# An Antibody Fv Against a Helical Face of Heat Shock Protein 70

A lysine projects from a helix of heat shock protein 70 from flowering plants (Mesangiospermae), one turn away from a glutamate. An antibody Fv covers this pair with its heavy chain (HC) and light chain (LC).

Target sequence: MVREAEQFAQKDQERKELIYVRNSADTTTYSIEKSLNEYRDKVPSQVVKEIEAVVADLRAALSGDNVDEIKSKIDVTNKALSKIGEHISKGSGGGDQTSEAEYEEVKK

Starting Fv: VH: QVQLQQSGPELVKPGASVKMSCKASGYTFTSYDIGWVKQRTGQGLEWIGEIAPKDGFTYYNEKFKDKATLTADKSSNTAYMQLSSLTSEDSAVYFCARRPYYSKYKLDYWGQGTTVTVSS VL: DIELTQSPASLSASVGETVTITCRASGNIHGILAWYQQKQGKSPQLLVYKADNLADGVPSRFSGSGSGTQYSLKINSLQPEDFGSYYCQHYYSPGKWTFGGGTKLEIK

All structures and outcomes here are computed, so they are plausible predictions that no measurement has verified. Numbering is sequential along each chain, and residues without an HC or LC prefix belong to the target.

Initially, the lysine, Lys49, forms salt bridges with HC Asp33 and HC Glu50, while the glutamate, Glu52, meets HC Arg99 and LC Tyr91. Ser45 lies toward one end of the site and Arg59 toward the other.

## The central helix and its flanks

The first variant combines HC Ala52Val, at a residue grazing Ser45, with LC Pro94Leu, at one resting on Lys49, Glu52 and Ala53. With these swaps, predicted affinity falls sharply. No reliable pose emerges; either larger side chain might crowd the helix.

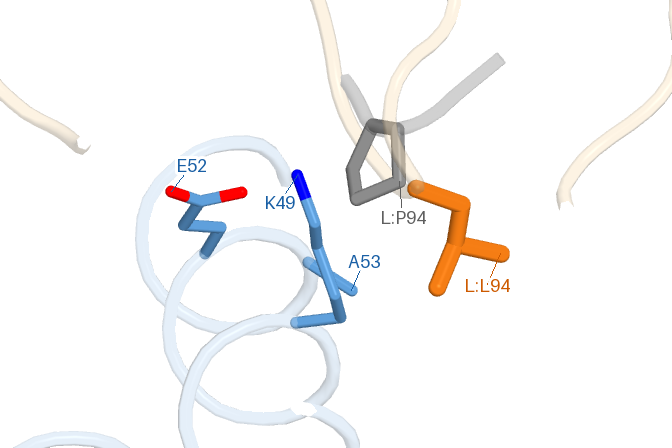
LC Pro94Leu beside Lys49, Glu52 and Ala53, with the old side chain gray, the new one orange and target residues blue. These views use one predicted model apiece and draw its polar contacts as dashes; the text follows the consensus of the predictions, so the two can differ.

HC Ser31Ala and LC Tyr92Ile replace a serine whose backbone hydrogen-bonds to Arg40 and a tyrosine that brushes Ala56 and Ala60. This variant is predicted to bind more tightly than the starting Fv, and both swaps are carried forward. In a shifted pose, the LC Ile92 backbone bonds to Arg59 and HC Tyr102 to Glu33, while HC Ala31 only grazes Arg40. The new bonds may explain the gain, though neither swap can be credited alone.

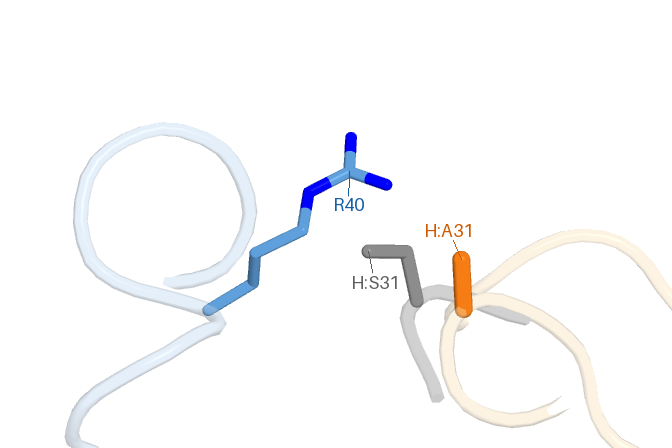
HC Ser31Ala beside Arg40.

HC Tyr101Pro replaces a CDR-H3 ring that bonds to the Leu36 backbone and lies against Leu36, Arg40 and Val48. The variant is expected to bind worse. The pose moves, leaving proline against Arg40 and Ser99, probably because it lacks tyrosine's reach and hydroxyl.

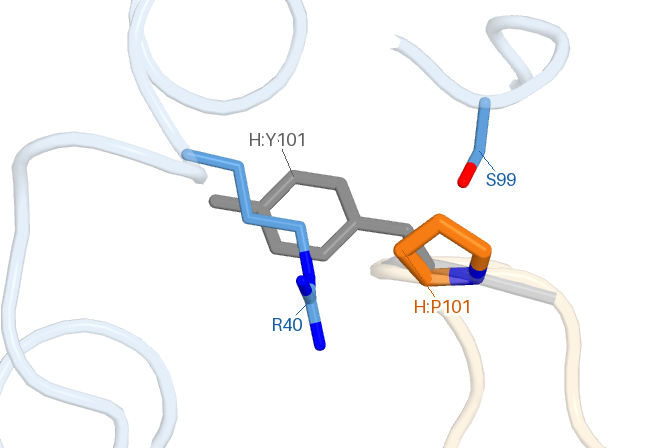
HC Tyr101Pro with Arg40 and Ser99.

LC Tyr91Ser changes a CDR-L3 residue that hydrogen-bonds to Glu52. Following this swap, modelled binding is much weaker. Serine makes no lasting contact, and the shifted complex loses the salt bridge between HC Arg99 and Glu52. A hydroxyl on so short a side chain apparently cannot reach the glutamate.

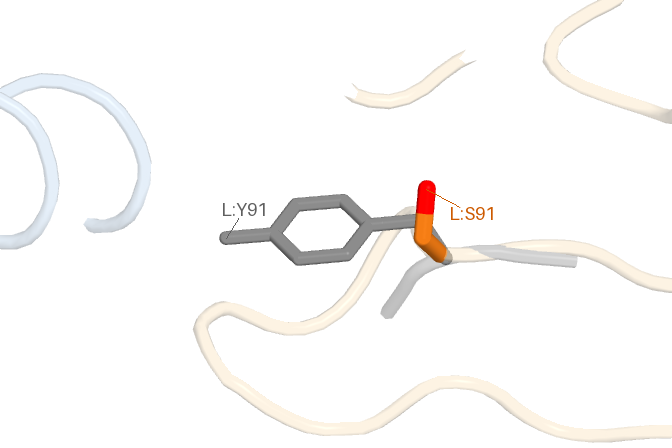
LC Tyr91Ser, with no target residue near enough to draw.

HC Phe57Gln and HC Tyr59Trp alter CDR-H2 rings that both touch Lys49, the former also covering Ser45 and Gln46. With this pair, computed affinity drops steeply. There is no dependable pose, but losing one ring or enlarging the other could disrupt packing along the lysine's hydrocarbon stem.

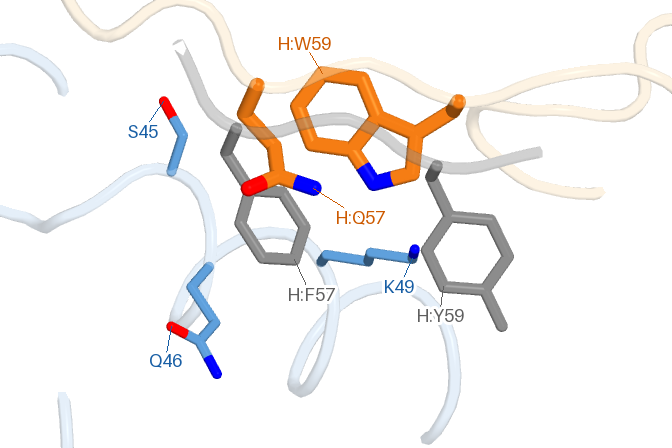
HC Phe57Gln and HC Tyr59Trp with Ser45, Gln46 and Lys49.

LC Asn28Arg and LC Ile92Pro change residues whose backbones bond to Ser63 and Arg59, respectively. The variant is predicted to bind about as tightly as the best design so far, which is retained. Arginine leans on Ser63, and proline preserves the bond to Arg59, suggesting that this backbone contact tolerates different side chains.

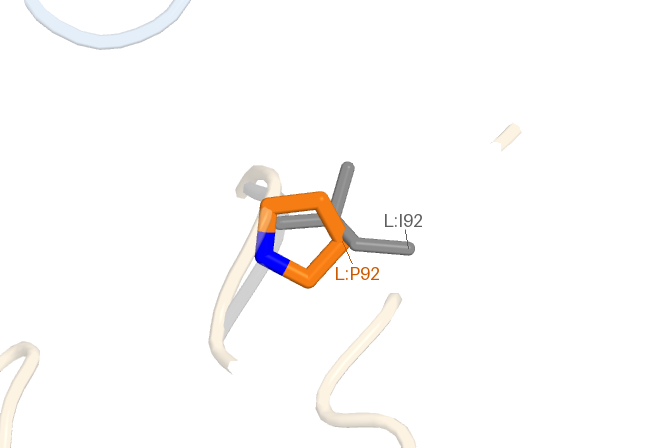
LC Ile92Pro, with no target residue within drawing range.

## The charged pair, Lys49 and Glu52

HC Arg99Ser replaces an arginine that pairs with Glu52 while lying near the similarly charged Lys49. The variant is expected to bind far worse. Serine has no stable partner, and the rearranged CDR-H3 loses bonds to Glu33. The arginine's salt bridge seems to outweigh any repulsion from Lys49.

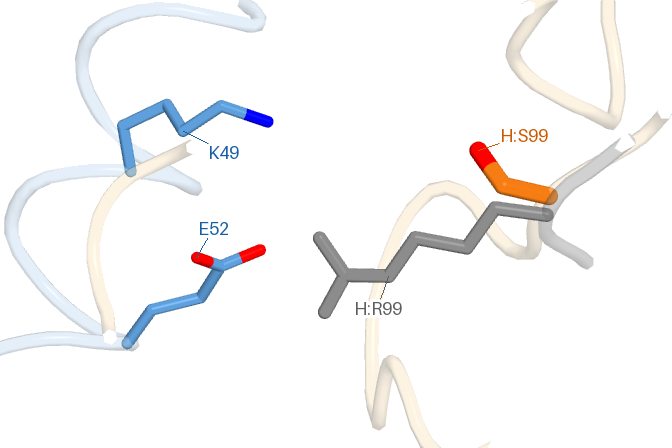
HC Arg99Ser with Lys49 and Glu52.

LC Tyr91Arg puts a positive charge in place of the tyrosine bonded to Glu52. Following the swap, the Fv is predicted to bind much more weakly. Arginine forms a salt bridge with Glu52 but also approaches Lys49, and LC Ile92 loses its bond to Arg59. With HC Arg99 already at this glutamate, another cation may be too many.

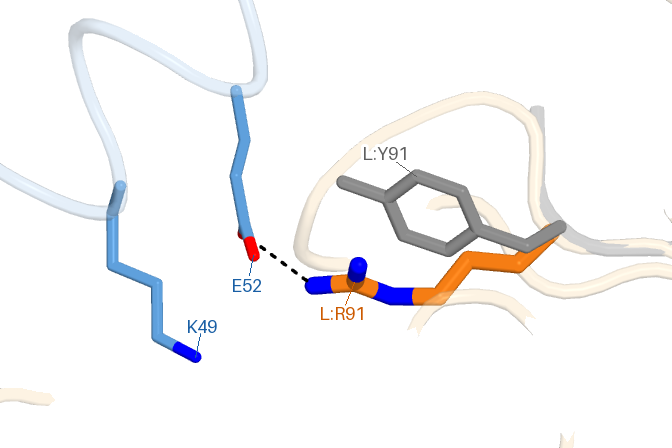
LC Tyr91Arg with Lys49 and Glu52.

## The ends of the site, Ser45 and Arg59

HC Asp55Asn alters a residue that nestles against Ser45 and bonds to both its backbone and side chain. With this swap, predicted affinity falls greatly, and the complex cannot be placed reliably. Ser45 begins a helix, where exposed backbone amides favor a negative partner, so a neutral amide is probably a poor substitute.

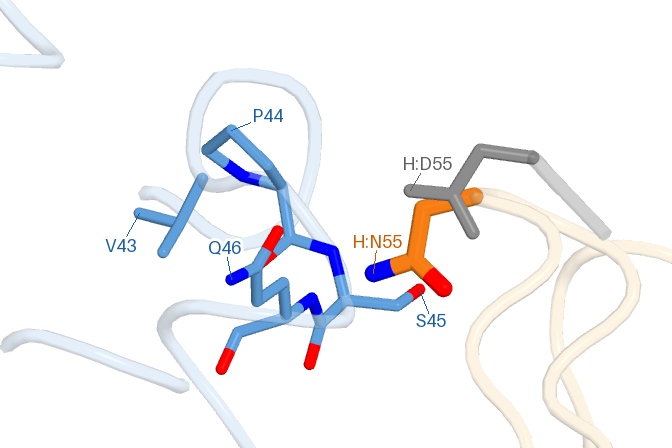
HC Asp55Asn with Val43, Pro44, Ser45 and Gln46.

LC His30Tyr accompanies LC Ile92Leu. The histidine touches Arg59 and Leu62 and bonds to Ser63 and the Arg59 backbone; the isoleucine's backbone bonds to Arg59. Modelled binding is far less tight than in the best design so far. Tyrosine retains the histidine's bonds but loses Leu62, leucine merely skims Ala56, and the shifted HC Tyr102 releases Glu33. Either swap could be responsible.

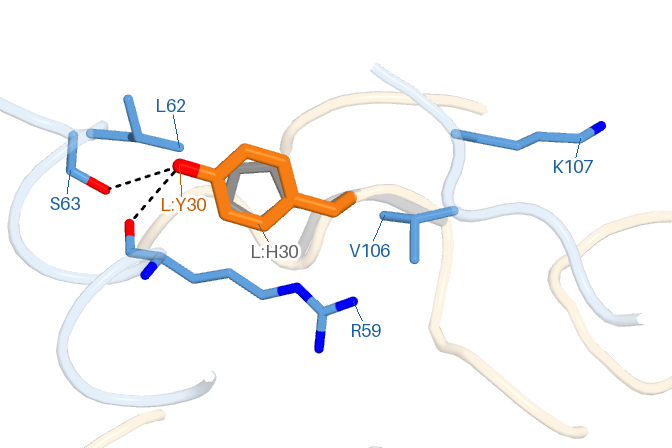
LC His30Tyr with nearby residues including Arg59, Leu62 and Ser63.

LC Ile92Glu introduces an acid where the backbone bonds to Arg59. The variant is predicted to bind better and becomes the best design so far. That bond persists and no new contact appears, so the contacts do not explain the gain. Longer-range attraction to Arg59 is one possibility.

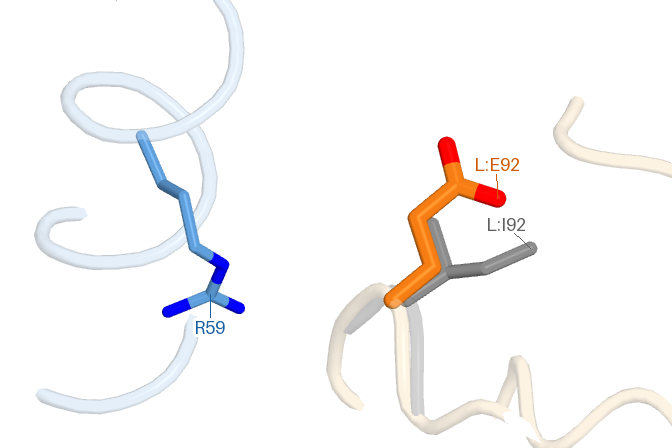
LC Ile92Glu beside Arg59.

HC Asp55Tyr and LC Tyr91Gln replace hydrogen-bond partners of Ser45 and Glu52, respectively. Following these swaps, computed binding is much weaker. No trustworthy pose results, and the effects cannot be separated, although both positions also respond badly to the earlier single swaps.

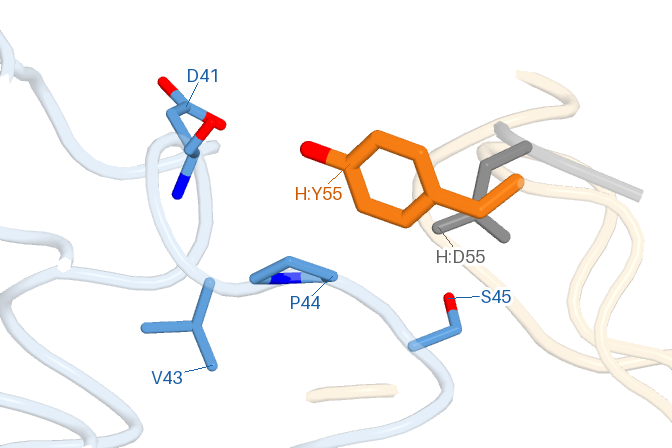
HC Asp55Tyr with Asp41, Val43, Pro44 and Ser45.

HC Phe57Leu exchanges the ring over Ser45, Gln46 and Lys49 for a branched side chain. With leucine, expected affinity drops sharply. The pose is uncertain, but hydrophobicity alone appears insufficient here.

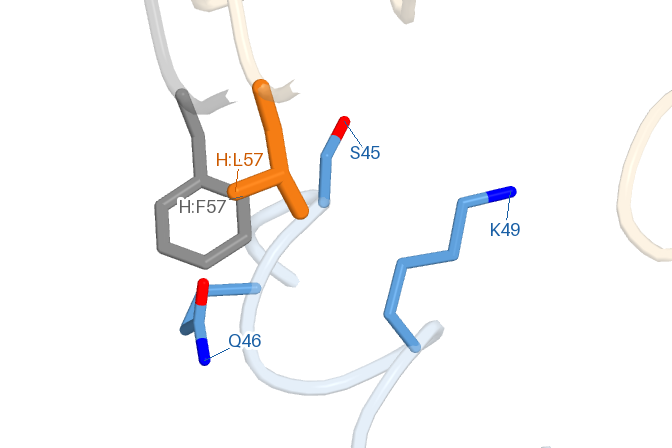
HC Phe57Leu with Ser45, Gln46 and Lys49.

HC Phe57Tyr adds a hydroxyl to that same ring. This variant is predicted to bind about as tightly as the best design so far, and phenylalanine stays. Tyrosine covers the same residues, supporting the idea that a flat aromatic surface is what matters.

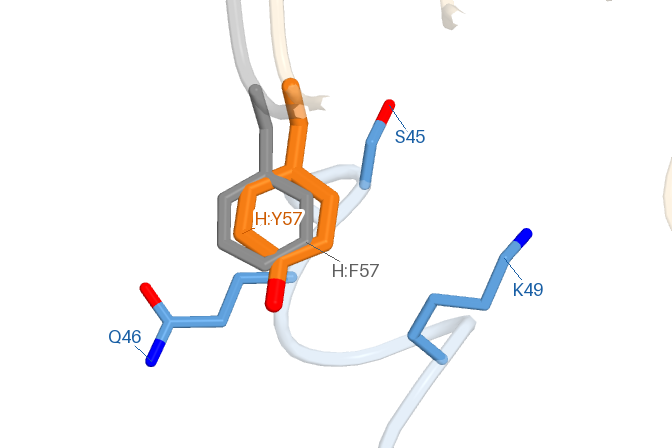
HC Phe57Tyr with Ser45, Gln46 and Lys49.

## The surface beneath CDR-H3 and CDR-L3

HC Arg99Tyr and LC Ser93Lys replace the arginine paired with Glu52 and a serine just reaching Ala56. The variant is expected to bind far worse. In the altered pose, tyrosine bonds to Lys49, while the new lysine touches Ala56 and pairs with Asp57. These gains may fail to repay the lost Glu52 salt bridge and other CDR-H3 bonds, though neither swap is tested alone.

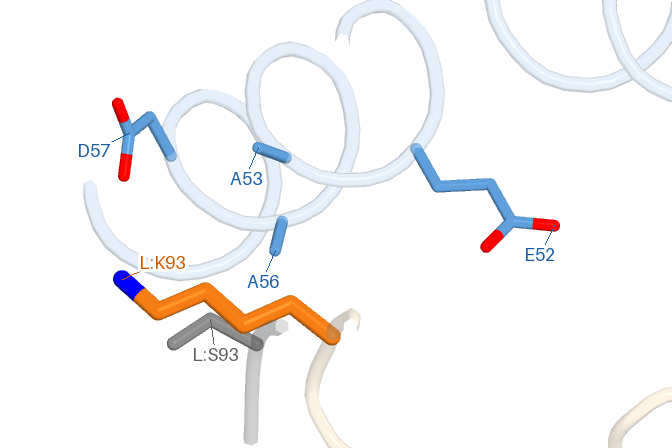
LC Ser93Lys with Glu52, Ala53, Ala56 and Asp57.

HC Ser103Gly changes a residue with no persistent target contact, while LC Glu92Tyr restores the original side chain where the backbone now bonds to Arg59. Following both swaps, predicted binding is much weaker. Glycine brushes Glu33 and tyrosine brushes Ala56 and Ala60. The pose shifts, losing the Arg59 bond and the bond from HC Tyr102 to Glu33. Added loop flexibility, loss of the acid or both could contribute.

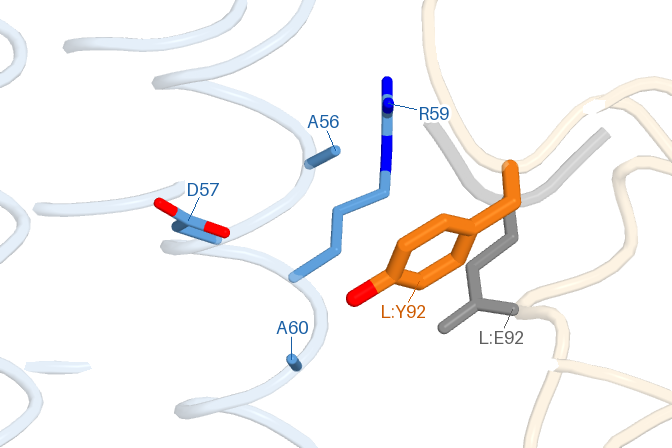
LC Glu92Tyr with Ala56, Asp57, Arg59 and Ala60.

HC Tyr102Gln replaces a ring that bonds to Glu33 and rests against Glu33, Leu36 and Glu52. With this swap, computed affinity stays about where it was, and the change is not kept. Glutamine bonds to the Glu33 backbone and still touches Leu36, which apparently suffices.

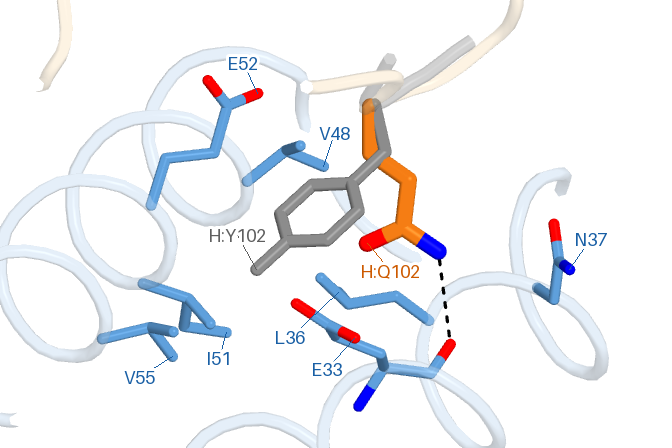
HC Tyr102Gln among residues including Glu33, Leu36 and Glu52.

## The interface as a whole

The best design overall carries HC Ser31Ala and LC Tyr92Glu. Its interface is confidently modelled, and it is predicted to bind better than the starting Fv.

Final Fv: VH: QVQLQQSGPELVKPGASVKMSCKASGYTFTAYDIGWVKQRTGQGLEWIGEIAPKDGFTYYNEKFKDKATLTADKSSNTAYMQLSSLTSEDSAVYFCARRPYYSKYKLDYWGQGTTVTVSS VL: DIELTQSPASLSASVGETVTITCRASGNIHGILAWYQQKQGKSPQLLVYKADNLADGVPSRFSGSGSGTQYSLKINSLQPEDFGSYYCQHYESPGKWTFGGGTKLEIK

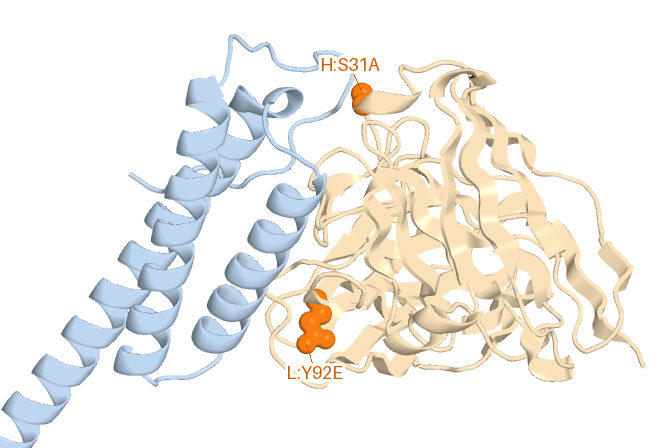
The final complex, with the target pale blue, the binder pale orange and side chains that differ from the start as orange spheres.

The predictions favor aspartate at HC 55 against Ser45, phenylalanine or tyrosine at HC 57 over Lys49, and tyrosine at HC 101 against Leu36 and Arg40. At Glu52, they favor one charged partner, HC Arg99, and one long, neutral hydrogen-bond donor, LC Tyr91. Near Arg59, glutamate fares best among the residues tried at LC 92, while HC 102 accepts either tyrosine or glutamine beside Glu33. Keeping HC Tyr59, LC His30 and LC Pro94 seems prudent, although that evidence comes only from paired swaps.

The same predictions argue against neutralizing the acid at Ser45, removing the rings at HC 57 or HC 101, shortening the partners of Glu52, or adding positive charge beside Lys49, even when doing so creates a salt bridge.